User: The target is a family 2 glycosyl transferase from Bacteroidota: MFYRRQTGQSSFLKIFTFYNHKVNPEVPRLQKAVFDSMGMSINQVFDKSFSHGSFLNHICRNVTDTDYLIFFDVDCIPTTRNWLPMLLQDLQEPGTIAGAAQTANHLRDAQNLYVSPFFFGISTKYLRELHYPDMQMTSDMDAGQHLTETIRIQQGNIKYWWPTDIEEEKWYLHHPEHTKFGLGTTYNNAIYHAFYSRENQSAGFMRKCREVLAS
The starting design is a 71-residue minibinder: NMEEIKKTIDRIEQLIELLIKLYKSRARAIKEGGKKGSEDAETNSIMIESVQLQLKELIELLIKLLKEAGF
Where do they meet?

Advisor: Binder helices 1 and 2 lie across a site that combines helical target residues, including L130, H146, E149, I153 and Q154, with loop residues such as H131, D134, T138, S139, D140 and Q155. All structures and binding effects described here are computed, and none is measured.

User: What does the first trial, L58Y in binder helix 2, do?

Advisor: It is expected to reduce affinity sharply. Binder L58 only grazes target Q154, yet with tyrosine the binder has no reliable placement. The ring may be too bulky here. The starting design remains the current lead.

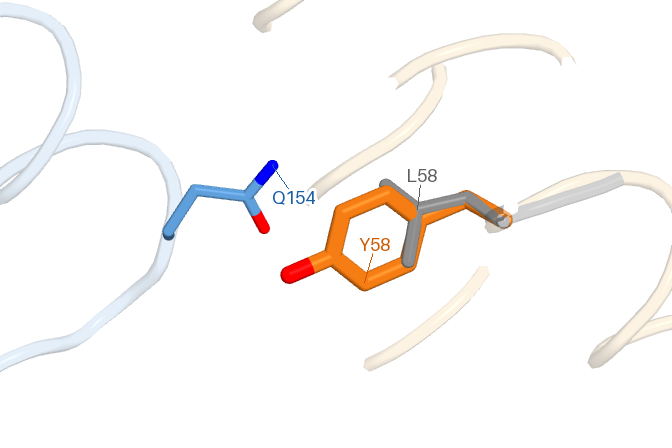
L58Y is overlaid on the earlier pose near target Q154, with the old side chain gray, the new one orange and target residues blue. These views use one predicted model apiece and draw its polar contacts as dashes; a bond that most other predictions lack is treated as absent in the text.

User: And L15Y, in helix 1?

Advisor: A large drop in affinity is predicted. Binder L15 rests against target I153, a natural pairing of aliphatic side chains. Tyrosine yields no convincing complex, perhaps because it cannot fit the same space.

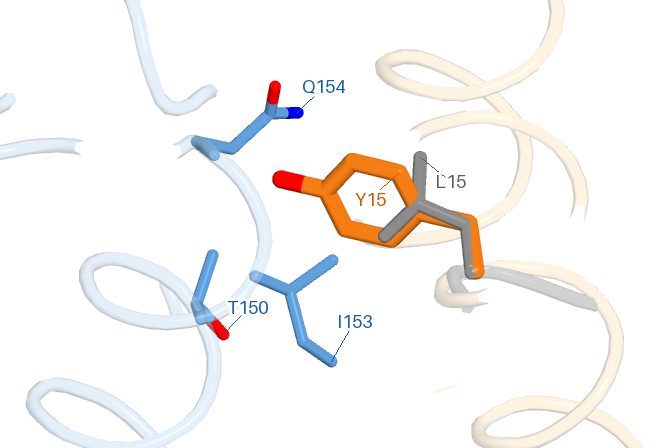
L15Y is superimposed on the earlier pose beside target T150, I153 and Q154.

User: How does S25N, further along that helix, fare?

Advisor: It is expected to reduce affinity greatly. Binder S25 hydrogen-bonds to target D140, whereas asparagine leaves the docking uncertain. A short hydroxyl side chain may suit the distance to this loop carboxylate better than an amide.

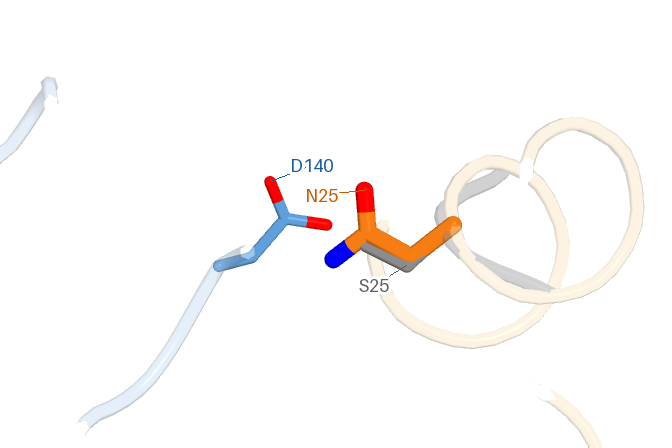
S25N appears on the earlier pose with target D140.

User: What about E57Q in helix 2?

Advisor: Predicted affinity falls steeply. Binder E57 lies against target H131 and hydrogen-bonds to it, while the glutamine variant has no dependable pose. The two side chains are similar in shape, which suggests that the charge matters.

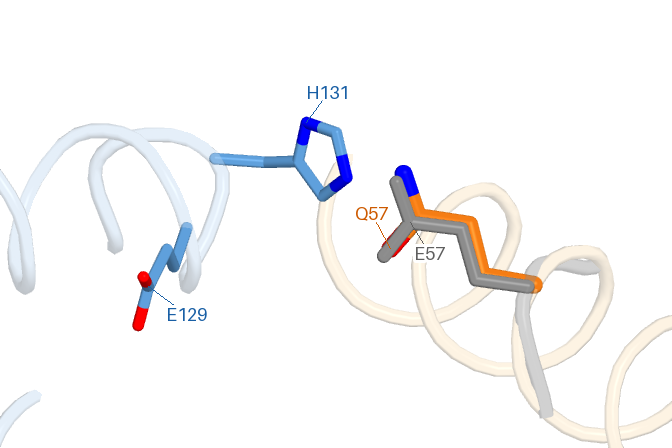
E57Q is placed on the earlier pose near target E129 and H131.

User: What happens with Q14K in helix 1?

Advisor: This mutation is expected to enhance affinity greatly, and it joins the current lead. Glutamine and lysine both lean on target I153, so the contacts do not explain the gain. Added positive charge might complement acidic target residues such as E149.

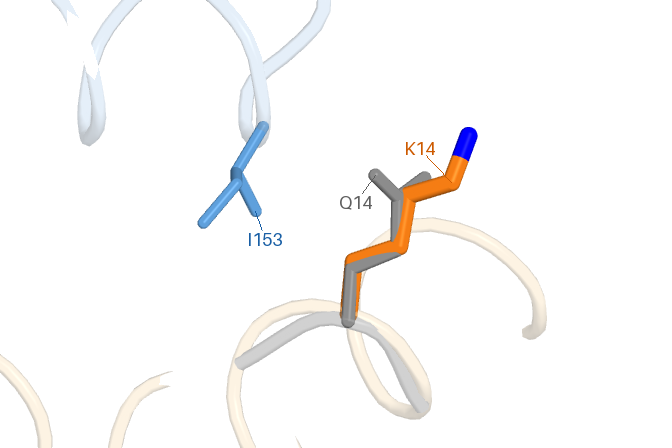
Q14K is shown beside target I153.

User: With K14 in place, what does Q54L in helix 2 do?

Advisor: Affinity is expected to stay about the same, and the mutation is not kept. Binder Q54 touches target L130 and hydrogen-bonds to its backbone and to target Q154. Leucine cannot form those bonds and instead meets target P85 in a different pose, so the tie does not show that it suits the original site.

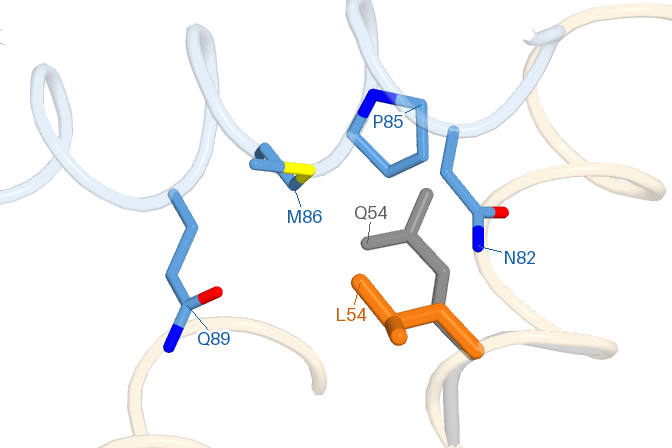
Q54L is shown near target N82, P85, M86 and Q89, with the old binder overlaid on the new pose.

User: And D40T, also in helix 2?

Advisor: Much weaker binding is predicted. Binder D40 sits against target T138 and hydrogen-bonds to both the backbone and side chain of target S139. Threonine gives no trustworthy pose, plausibly because a hydroxyl cannot replace the carboxylate's hold on this loop.

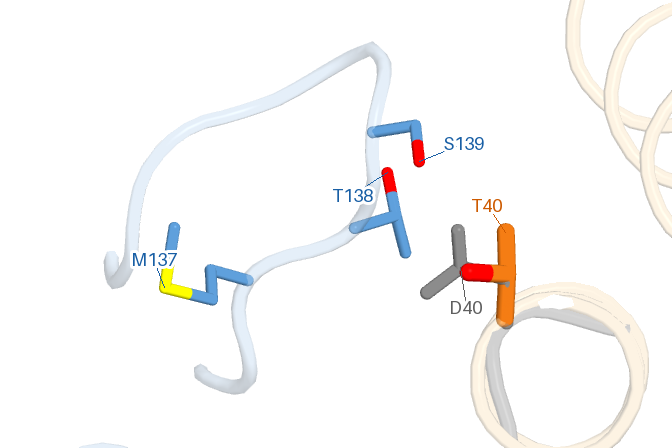
D40T is overlaid on the earlier pose beside target M137, T138 and S139.

User: How does L53I in the same helix compare?

Advisor: Expected affinity is essentially unchanged, so the current lead keeps leucine. Either isomer contacts target H131. Nearby, binder S50 trades packing against H131 for a hydrogen bond to its backbone, and binder Q54 stops packing against target L130. These shifts may roughly balance.

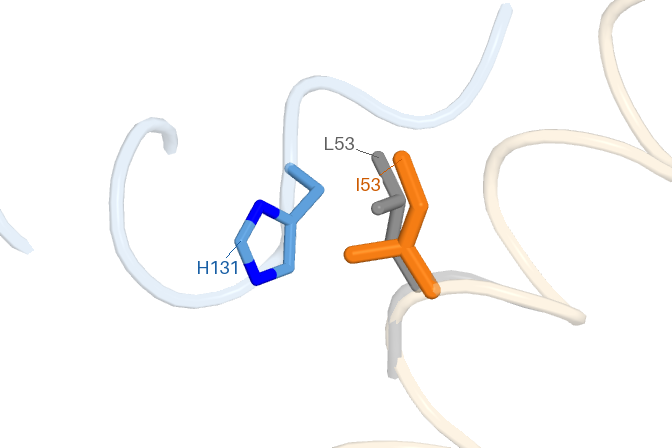
L53I is drawn with target H131.

User: What does Q54E do?

Advisor: It is expected to reduce affinity strongly. The bonds from binder Q54 to target L130 and Q154 give way to an uncertain placement. Glutamate adds a charge and lacks the amide's hydrogen-bond donor, which the original pose may need.

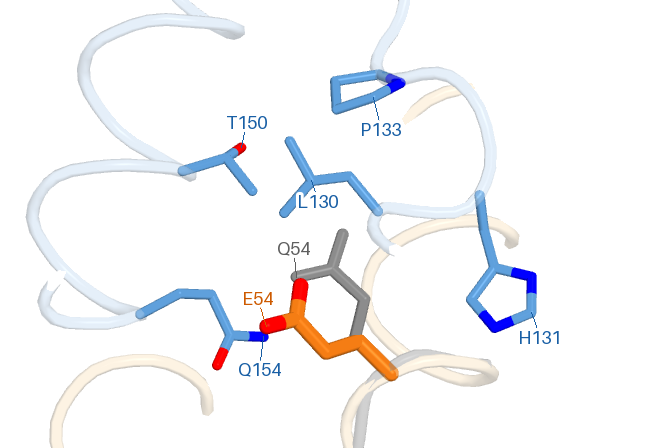
Q54E is set on the earlier pose among target L130, H131, P133, T150 and Q154.

User: Back in helix 1, what about L15V?

Advisor: Modelled affinity drops sharply, with no well-defined complex. Valine may be too short to reach target I153 as leucine does, and it is less favorable in helices. Together with the tyrosine result, this suggests a narrow preference for leucine's size and shape.

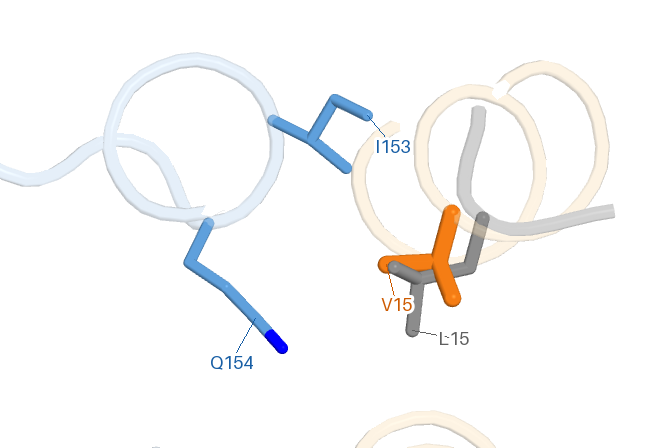
L15V is superimposed on the earlier pose near target I153 and Q154.

User: And L58T in helix 2?

Advisor: This trial is expected to reduce affinity greatly. Threonine, like leucine, only brushes target Q154. The backbone of binder K7 gains a hydrogen bond to target Q155, but binder S50 loses its packing with target H131, and binder Q54 loses its packing and backbone bond with target L130. Binder L58 may therefore help position its neighbors.

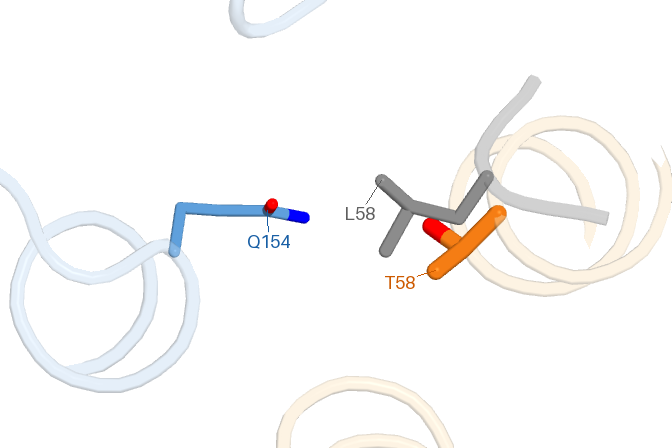
L58T is shown next to target Q154.

User: How does D40N fare?

Advisor: A large loss of affinity is predicted. Asparagine merely skims target M137, T138 and S139, without aspartate's hydrogen bonds to S139. Since threonine also fares poorly, this loop appears to favor a carboxylate.

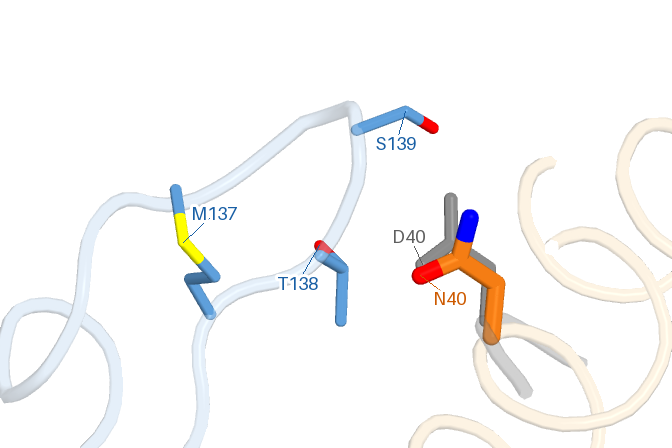
D40N is drawn alongside target M137, T138 and S139.

User: What happens with R28Y in helix 1?

Advisor: Binding is expected to weaken greatly. Binder R28 forms a salt bridge with target D140, although it also lies near the positive target R108. Tyrosine removes the charge and leaves no reliable pose, suggesting that the attraction outweighs any repulsion.

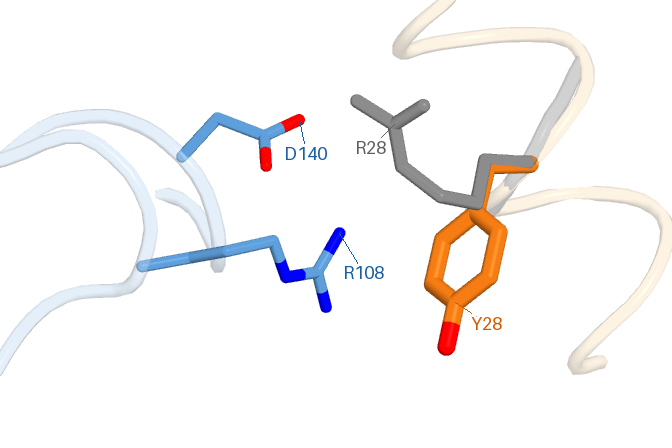
R28Y is placed on the earlier pose with target R108 and D140.

User: And K21N, on the same helix?

Advisor: It is expected to reduce affinity sharply. Binder K21 makes a salt bridge with target E149, while asparagine keeps no consistent contact with the target. It probably lacks both the reach and the charge for that glutamate.

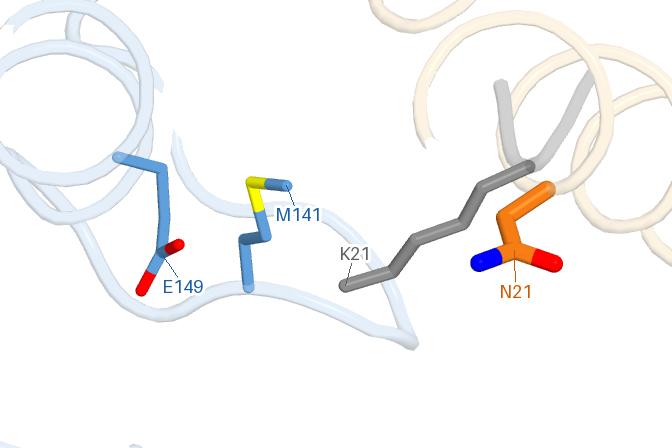
K21N appears with target M141 and E149.

User: What does L18H, a turn earlier, do?

Advisor: Predicted affinity goes down, though less steeply. Binder L18 rests on target I153. Histidine retains that contact and adds packing and a hydrogen bond with target H146, but the salt bridge from binder K21 to target E149 disappears. The new contacts seem not to repay that loss.

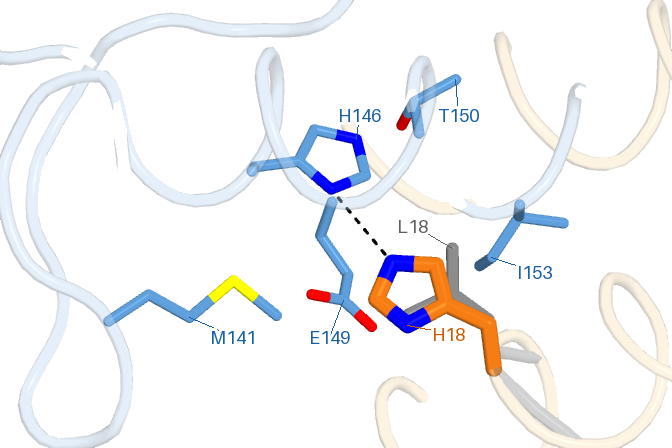
L18H is shown among target M141, H146, E149, T150 and I153.

User: How about I46S in helix 2?

Advisor: It is expected to enhance affinity, and it joins Q14K in the current lead. Isoleucine simply lies against target D134, whereas serine also hydrogen-bonds to it. Binder T43 gains contact with target Q136, and binder M47 loses contact with target D134. A hydroxyl is plausibly a better neighbor for this carboxylate than a hydrocarbon.

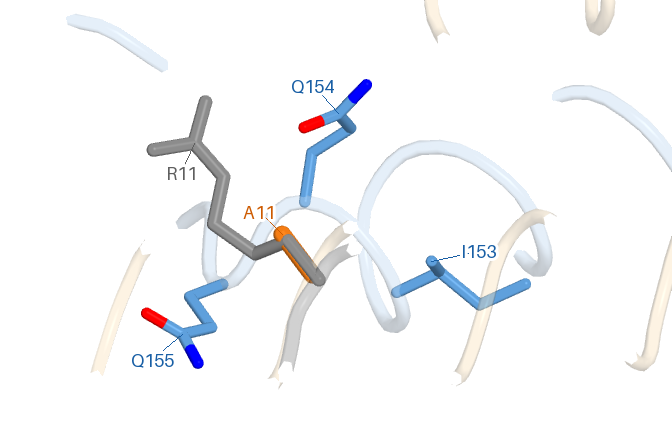
I46S is drawn with target R61 and D134.

User: What about R11A in helix 1?

Advisor: That trial belongs just before I46S, so it is compared with the design carrying Q14K alone, and it is expected to reduce affinity greatly. Binder R11 hydrogen-bonds to target Q154 and lies along target Q155. Alanine leaves the placement unresolved, presumably because it offers neither the length nor the polar tip.

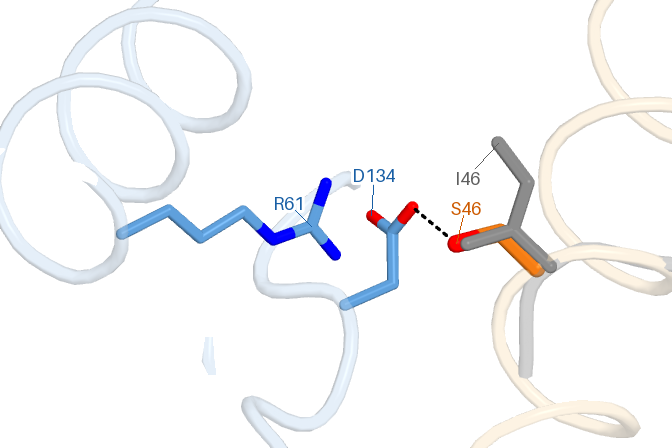
The I46S mutation is shown with target R61 and D134, while the preceding close-up in fact shows R11A on the earlier pose near target I153, Q154 and Q155.

User: With both K14 and S46 present, what does Q54L do?

Advisor: It is expected to reduce affinity greatly relative to the current lead. Binder position 54 again gives up its bonds to target L130 and Q154, and the pose changes, with leucine against target P85 and M86. The earlier tie was against a lower-ranked design, which may partly explain the difference.

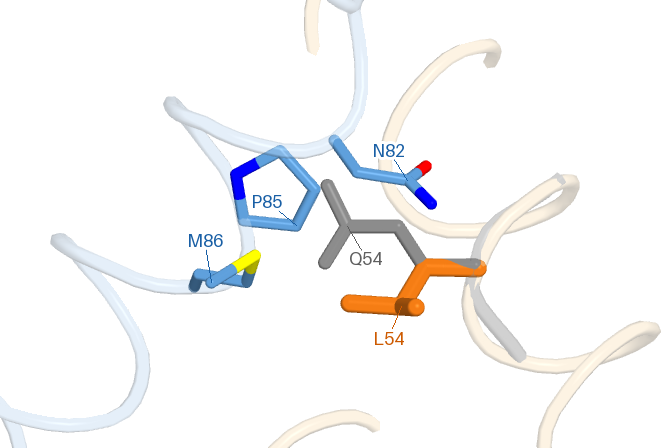
Q54L is shown near target N82, P85 and M86, with the old binder superimposed on the new pose.

User: Which design is best overall?

Advisor: The one carrying Q14K and I46S, which has a confidently modelled interface and is predicted to bind far better than the start. Its sequence is: NMEEIKKTIDRIEKLIELLIKLYKSRARAIKEGGKKGSEDAETNSSMIESVQLQLKELIELLIKLLKEAGF

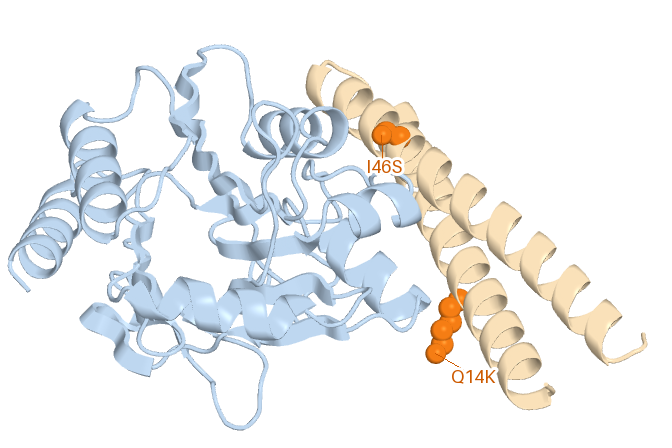
The whole final complex shows the target in pale blue and the binder in pale orange, with binder K14 and S46 as orange spheres.

User: What does this target want from a binder?

Advisor: On binder helix 1, the predictions favor leucines at 15 and 18 against target I153, with lysine preferred to glutamine at 14. Polar partners flank that patch: binder R11 for target Q154 and Q155, binder K21 for target E149, and binder S25 and R28 for target D140.

On helix 2, they favor carboxylates at 40 and 57, facing target S139 and H131 respectively, a small hydroxyl at 46 for target D134, and glutamine at 54 to link target L130 and Q154. Binder position 53 accepts leucine or isoleucine, while 58 prefers leucine despite making little direct contact.

The predictions argue against removing these charges, resizing binder L15 or L58, enlarging binder S25, or gaining a hydrogen bond at the cost of a salt bridge. Replacing binder Q54 is also disfavored, since the substitutes tried either move the modelled binder or leave its position uncertain.